Q: A phenylalanine on one of the target's helices offers a large hydrophobic ring for a binder to cover. What are the proteins involved?

A: The target is the GTP-binding protein SAR1A from Pentapetalae, possibly just one domain of it, and the binder is a nanobody. Structures and outcomes alike come from prediction, with no binding measured.

Q: Here are the sequences, each numbered straight through rather than by an antibody scheme.

Target: MKVDAVVYLVDSCDKERFAESKKELDALLSDEALTNVPFLILGNKIDISYAASEDKLRYSLGLTNFTTGKGKVNLADSNVRPLEVFMCSIVRKMGYGDGFKWLSQYIK

Starting nanobody: EVQLVESGGGLVQAGGSLRLFCAASGFTFNNSIMAWLRQAPGKRREWVALIMPGDGTYYADSVKDRFTISRDNAKNTVSLQMNSLKPEDTAIYFCARFVNGKLGLWGQGTQVTVSS

Folding the sequences together gives this model.
């Protein structure tokens, strides 16, 4: 089955599991089948006051210098895989819509 | 083995309604992001709707307020209710699954044709 995108969901409140999440994400990023596949990382549970900030999550997952921009980005160079982090709350139904809108520009 | 099978497509007049179904085997829907996409003749594949594990939804602007995605965990199905159909909605409709880390499971699609 052909893979068209990766959506990786992270609990932003569960900071003890960030190292495990980084290991999982690194495995996906190194997978040859996914080299040209866009990655959307969703930091969930921002409705909770002690949830990690976007910057903290980016740092913990090793993505600080790795994301490709949330705006419209011309990636005519096929060596750059689209990758971004969006913070969201599934229970409050917030934030993931912007992430999927960003992702949709790379699916087609 | 994980499988997705779409059904419910057909020919309908403009202004009519159809309900599409996506049946899954080999996994449960309760922890999955599920989506409907479509591909019209001569056009690229586009997102139509998605449903989050907590049943929150997102819709493309072109179908918002006309289409409704829902899931039935007991029957392990996802459906797309399509109302006020337009000729522009003519396409092959695909059900797709996101699993922790991967989107890549598609059905074979079901054809929807809307005549004027």

How do they meet?

A: The nanobody's Ile33, Leu50, Tyr58 and Phe98 surround that ring, the target's Phe100. Its CDR3 loop makes backbone hydrogen bonds along the target strand from Asp4 to Val7. This is the initial working design, on which variants are built.

Q: What happens with tryptophan in place of the binder's Gly54, glutamate in place of Tyr58 and valine in place of Gly101?

A: In CDR2, Gly54 has no lasting contact and Tyr58 lies against the target's Gly97 and Phe100. In CDR3, Gly101 bonds backbone to backbone with the target's Val7. The result is a large predicted loss. No reliable binding mode emerges, so no single mutation can be blamed.

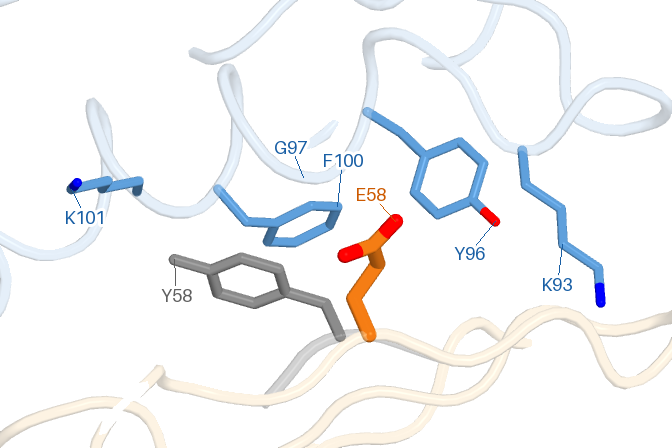
Glutamate in place of Tyr58 near the target's Gly97 and Phe100, with the old side chain gray, the new one orange and target residues blue. These views use one predicted model apiece and draw its polar contacts as dashes; the text follows the consensus of the predictions, so the two can differ.

Q: And leucine in place of Gly56, threonine in place of Tyr58 and tyrosine in place of Gly104?

A: Besides Tyr58's helix contacts, Gly56 in CDR2 grazes the target's Lys93 and Tyr96, and Gly104 in CDR3 its first four residues. This variant comes out far behind in the prediction. Its placement is too uncertain to show why.

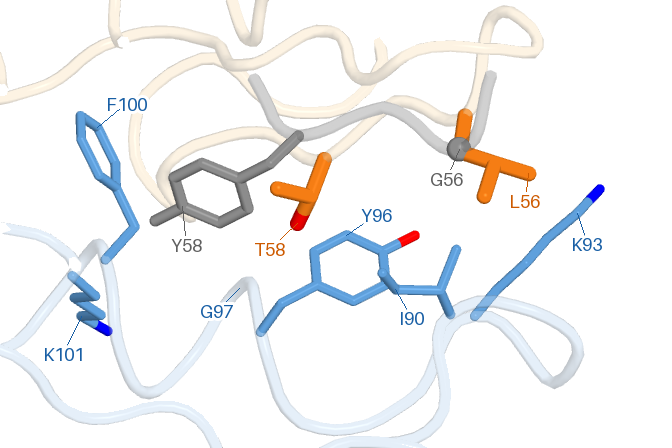
Threonine in place of Tyr58 and leucine in place of Gly56, with the target's Ile90, Tyr96 and Phe100.

Q: What about histidine in place of the binder's Leu50, valine in place of Leu103 and threonine in place of Gly104?

A: Leu50 in CDR2 rests on the target's Phe100, while Leu103 in CDR3 pairs its backbone with the target's Asp4 and Ala5 and packs on the latter. Gly104 hardly touches. Predicted affinity falls sharply, leaving no dependable contacts to interpret.

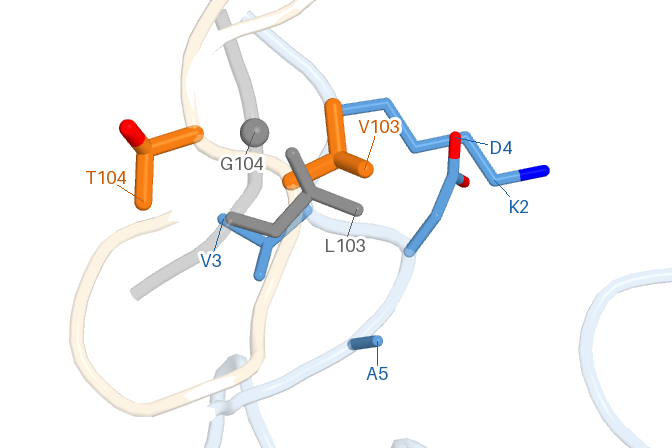
Valine in place of Leu103 and threonine in place of Gly104, laid onto the earlier pose beside the target's Lys2 to Ala5.

Q: Suppose the only mutation is isoleucine in place of the binder's Leu103.

A: Trading away the leucine that pairs with the target's Asp4 and Ala5 is predicted to be tolerated. Isoleucine only brushes the target's Val3 and Ala5, so the leucine's contacts seem dispensable here. With no gain, the working design stays.

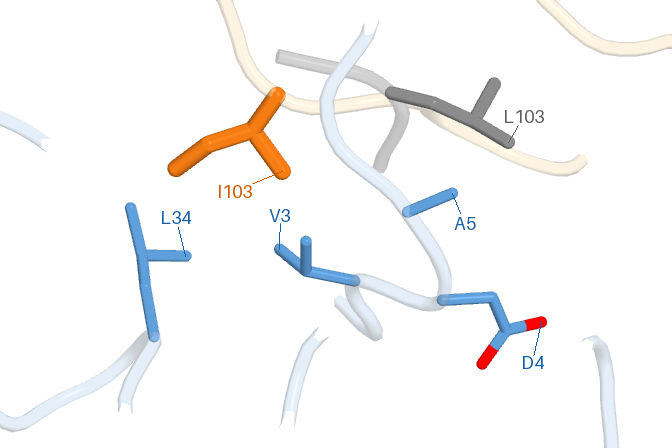
Isoleucine in place of Leu103, with the target's Val3, Asp4 and Ala5.

Q: How does tyrosine in place of Gly101 fare?

A: The glycine contributes its backbone bond to the target's Val7. Predicted affinity is about unchanged. Tyrosine keeps the bond and leans on the target's Tyr8, suggesting that a side chain fits here, though this one earns no place in the working design.

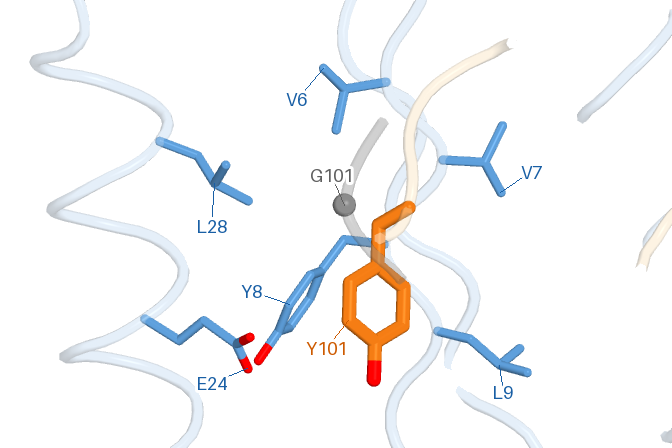
Tyrosine in place of Gly101, with the target's Val7, Tyr8 and Leu28.

Q: And aspartate in place of the binder's Leu103?

A: A charge replaces the hydrophobic group against the target's Ala5, and the variant comes out level in the prediction. Aspartate merely skims the target's Met1, again implying that this design depends little on the leucine. It is not adopted.

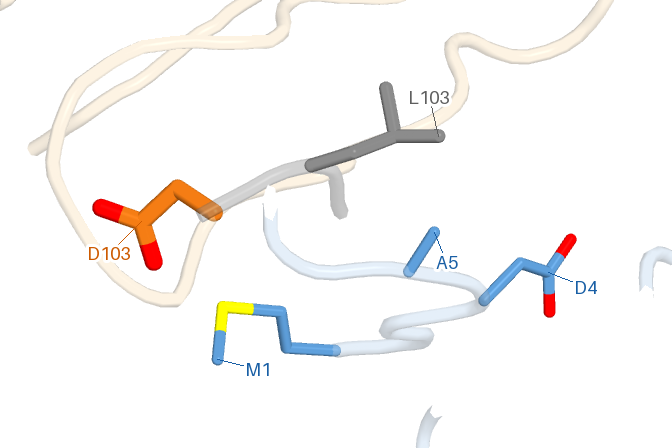
Aspartate in place of Leu103, with the target's Met1, Asp4 and Ala5.

Q: What does tyrosine in place of Gly104 do by itself?

A: The glycine sits loosely by the target's Met1 to Asp4. There is no clear predicted gain or loss, so it stays. Tyrosine scarcely reaches the target's Lys2 and Val3. The earlier loss involving it therefore probably arose from the mutations at 56 and 58, or from the combination.

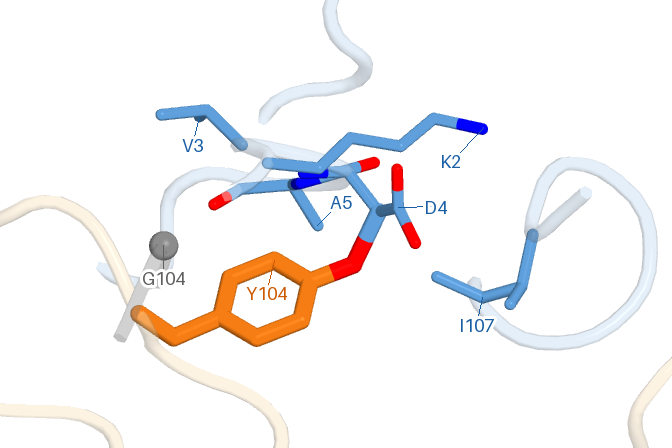
Tyrosine in place of Gly104, with the target's Lys2, Val3 and Asp4.

Q: Consider valine in place of the binder's Asn100, histidine in place of Lys102 and methionine in place of Leu103.

A: All lie in CDR3. Asn100 lightly touches the target's Val7 and Leu9, Lys102 its Ala5 to Val7 and Leu28, and Leu103 pairs with its strand. The set is predicted to be damaging. The complex is poorly defined, leaving the cause open.

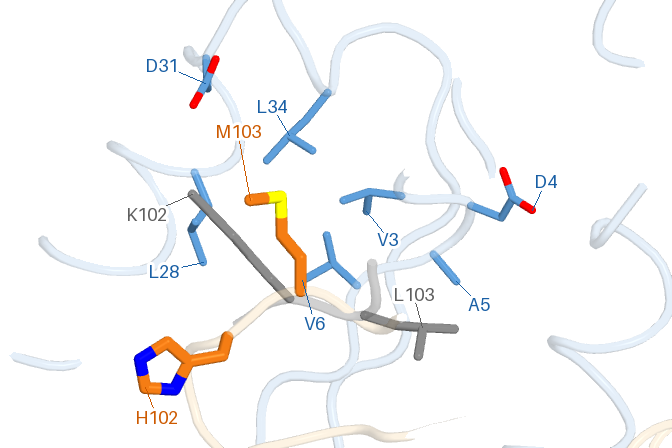
Methionine in place of Leu103 and histidine in place of Lys102, with the target's Ala5, Val6 and Leu28.

Q: What of tyrosine in place of Leu50, histidine in place of Gly54 and tyrosine in place of Phe98?

A: Leu50 and CDR3's Phe98 both press on the target's Phe100, with Phe98 also meeting its Val7. Gly54 has no regular partner. The predicted loss is large, and no trustworthy pose remains. Two larger side chains may crowd the target's ring, but their effects cannot be separated.

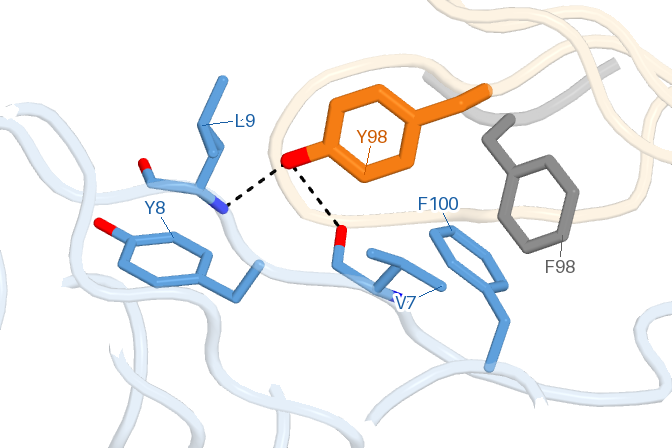
Tyrosine in place of Phe98, with the target's Val7, Leu9 and Phe100.

Q: And serine in place of Gly54, leucine in place of Gly101 and methionine in place of Lys102?

A: Of these, only Gly101 has a firm contact, its backbone bond to the target's Val7. The variant comes out behind in the prediction, without a settled pose to explain it.

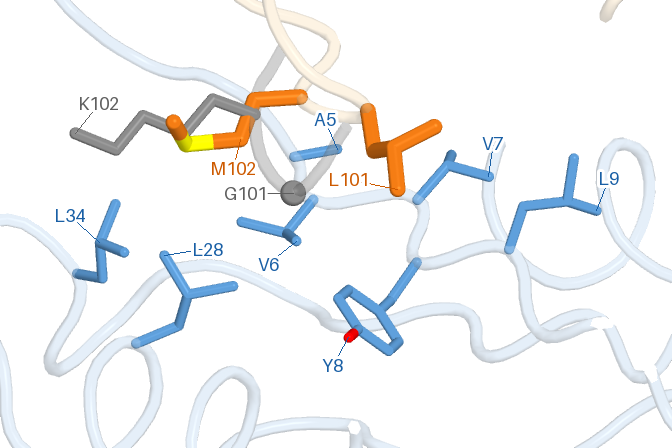
Methionine in place of Lys102 and leucine in place of Gly101, with the target's Val7, Tyr8 and Leu28.

Q: What follows from isoleucine in place of Phe98?

A: The binder gives up a ring lying against the target's Val7 and Phe100, which is predicted to be tolerated. Isoleucine keeps only the Val7 contact, so contact between the two rings appears optional. The working design is still the starting one.

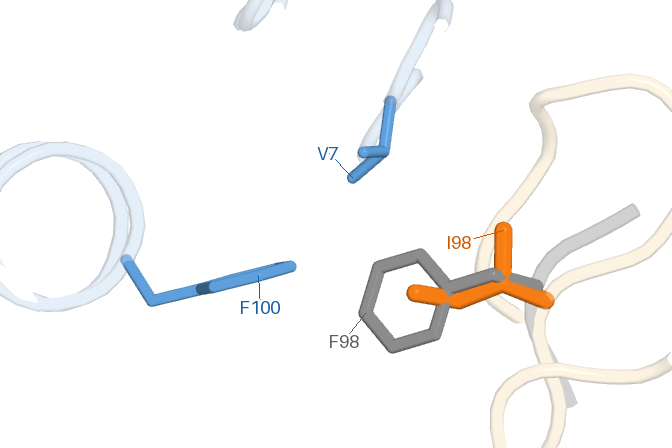
Isoleucine in place of Phe98, with the target's Val7 and Phe100.

Q: What about glutamate in place of Tyr58, alone?

A: The tyrosine covers the target's Gly97 and Phe100. Replacing it gives a predicted gain, and this becomes the working design. Glutamate lies against the target's Tyr96 and Gly97. The binder's Trp47 now reaches the target's Lys101 and Leu50 its Tyr96, although Arg45 loses a salt bridge to the target's Asp4. Removing the ring may let the binder settle better on the helix, where a nearby lysine could favor an acid.

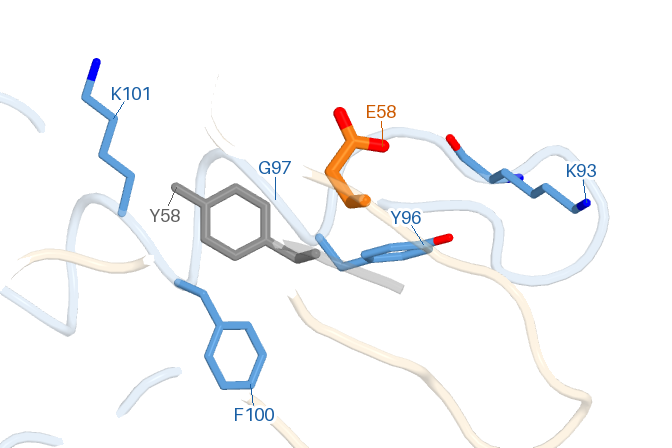
Glutamate in place of Tyr58, with the target's Tyr96, Gly97, Phe100 and Lys101.

Q: On that background, how does asparagine in place of Gly101 do?

A: The glycine still bonds to the backbone of the target's Val7. Predicted affinity falls with the mutation, so it is dropped. Asparagine touches the target's Tyr8 and hydrogen-bonds to its Glu24, but the Val7 bond disappears. The new contacts may be poor compensation for that strand pairing.

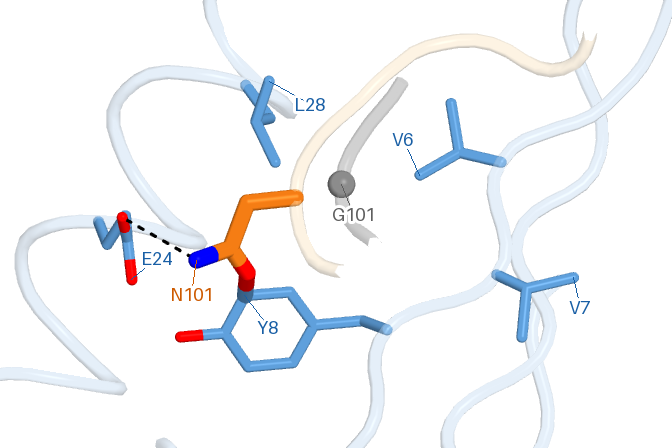
Asparagine in place of Gly101, with the target's Val7, Tyr8 and Glu24.

Q: And serine in place of Thr57, leucine in place of Lys102 and valine in place of Leu105?

A: Thr57 in CDR2 grazes the target's Lys93 and Tyr96. In CDR3, Lys102 skirts its Ala5 to Val7 and Leu105 rests on its Met1. Together the mutations are predicted to be damaging. Serine has no stable contact, leucine remains peripheral and valine keeps Met1. The binder's Asn100 also loses a hydrogen bond to the backbone of the target's Leu9, which may contribute.

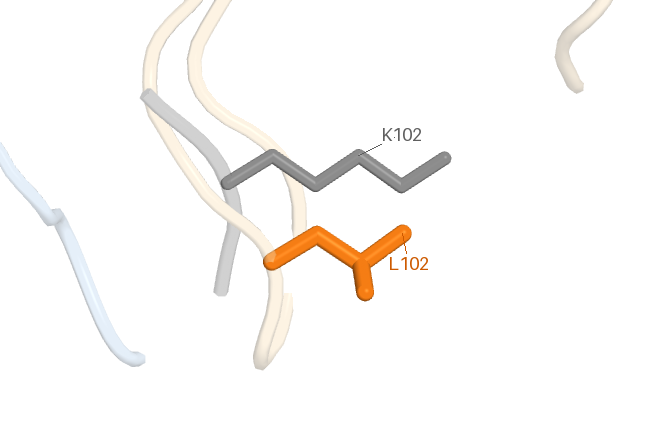
Leucine in place of Lys102, with no target residue near enough to draw.

Q: What happens with threonine in place of Leu50, glutamine in place of Phe98 and asparagine in place of Gly101?

A: Leu50 currently contacts the target's Tyr96 and Phe100, Phe98 its Val3, Val7 and Phe100, and Gly101 its Val7 backbone. The variant comes out ahead in the prediction and becomes the working design.

The pose shifts. Threonine stays on the target's Phe100, and glutamine hydrogen-bonds to its Val7 backbone. This time asparagine keeps the Val7 bond while packing on the target's Tyr8 and Leu28. Since asparagine alone was unfavorable, its value seems to depend on its companions, perhaps because they reposition the loop.

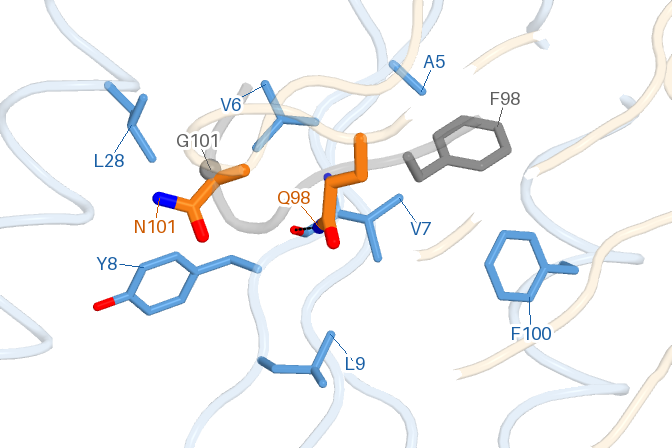
Asparagine in place of Gly101 and glutamine in place of Phe98, with the target's Val7, Tyr8, Leu28 and Phe100.

Q: Suppose leucine goes in place of Thr50, aspartate in place of Glu58 and phenylalanine in place of Gln98.

A: Thr50 touches the target's Phe100, Glu58 meets its Gly97 and forms a salt bridge with its Lys101, and Gln98 bonds to its Val7. Predicted affinity falls steeply. The pose moves again, and leucine and phenylalanine recover their old packing, but the salt bridge and the glutamine's bond are gone. Aspartate keeps only Gly97. Asn101 turns back to the target's Glu24, consistent with its needing Thr50, Gln98 or both.

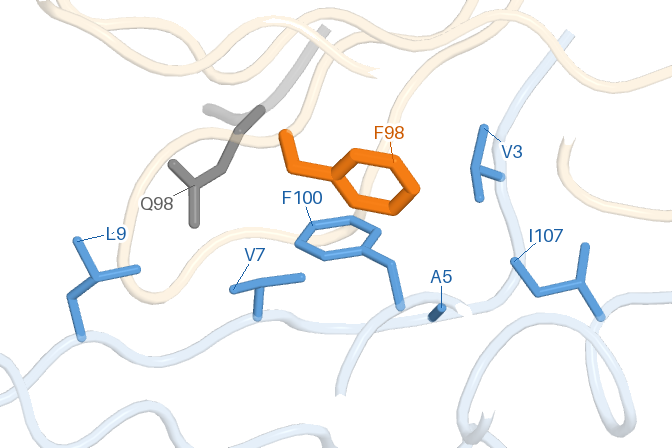
Phenylalanine in place of Gln98, with the target's Val3, Val7 and Phe100.

Q: What about serine in place of Gly56, aspartate in place of Glu58 and tyrosine in place of Lys102?

A: Gly56 is barely in reach of the target's Lys93 and Tyr96, Glu58 holds the salt bridge, and Lys102 now lies on the target's Val3 and Leu34. The combination is predicted to be advantageous and is carried forward.

Serine hydrogen-bonds to the target's Tyr96 and Ile90 backbone, and the neighboring Thr57 also bonds to Tyr96. Aspartate packs on the target's Tyr96 and Gly97 without the salt bridge. Tyrosine spreads across the target's Met1, Val3, Leu28 and Leu34, a hydrophobic patch that plausibly suits a ring better than a lysine. No one mutation can claim the gain.

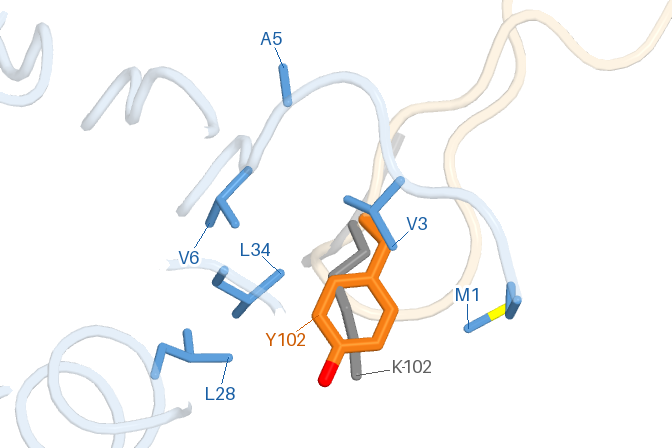
Tyrosine in place of Lys102, with the target's Met1, Val3, Leu28 and Leu34.

Q: And tryptophan in place of the binder's Ile33, glutamate in place of Asp58 and tryptophan in place of Leu103?

A: Ile33 in CDR1 sits on the target's Phe100, Asp58 on its Tyr96 and Gly97, and Leu103 along its strand, against Ala5 and Val7. This is predicted to be severely damaging, with no credible pose. Glutamate has been accommodated before, so the bulky tryptophans are the likelier cause.

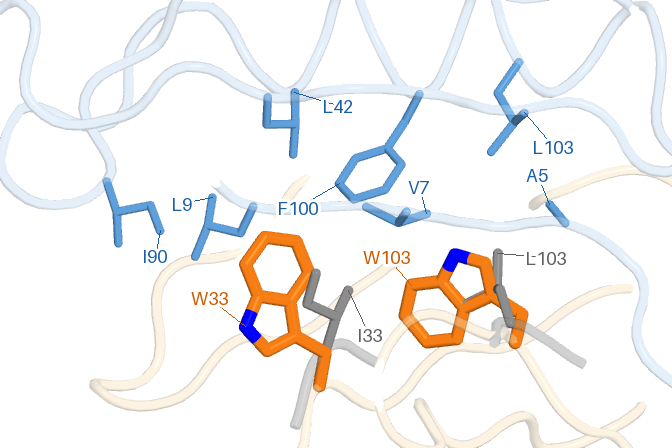
Tryptophan in place of both Leu103 and Ile33, with the target's Ala5, Val7 and Phe100.

Q: What does histidine in place of Ile33 do?

A: It removes the isoleucine's hydrophobic contact with the target's Phe100, and the predicted loss is large. No reliable complex forms in the model. This spot probably needs a compact nonpolar side chain, which would also fit the tryptophan result.

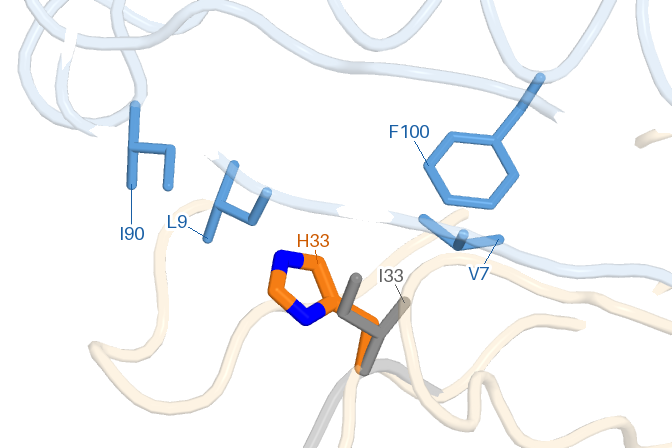
Histidine in place of Ile33, laid onto the earlier pose beside the target's Val7, Ile90 and Phe100.

Q: Which design is best overall?

A: The working design with Thr50, Ser56, Asp58, Gln98, Asn101 and Tyr102. It comes out far ahead of the start in the prediction, with a confidently modelled interface.

Final nanobody: EVQLVESGGGLVQAGGSLRLFCAASGFTFNNSIMAWLRQAPGKRREWVATIMPGDSTDYADSVKDRFTISRDNAKNTVSLQMNSLKPEDTAIYFCARQVNNYLGLWGQGTQVTVSS

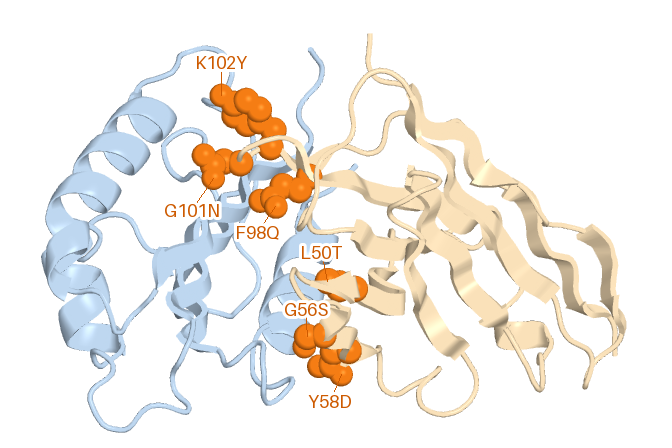
The final complex, with the target pale blue, the binder pale orange and side chains that differ from the start as orange spheres.

Q: What does this target want from a binder?

A: The predictions favor covering the target's Phe100 with Ile33, Trp47, Thr50 and Met52. Along the target's Asp4 to Val7 strand, they favor backbone pairing through binder positions 101 and 103, joined by a side-chain hydrogen bond from Gln98. They also favor a small acidic residue at 58 beside the target's Tyr96 and Gly97, a small hydroxyl at 56 by its Ile90, and an aromatic ring at 102 over its Leu28 and Leu34. Most of these preferences emerge in combination, and only the switch to an acid at 58 gives a predicted gain alone.

The predictions argue against histidine, and probably other bulky rings, at 33, and against asparagine at 101 while Leu50 and Phe98 remain. Extra bulk at 104 brings no predicted benefit.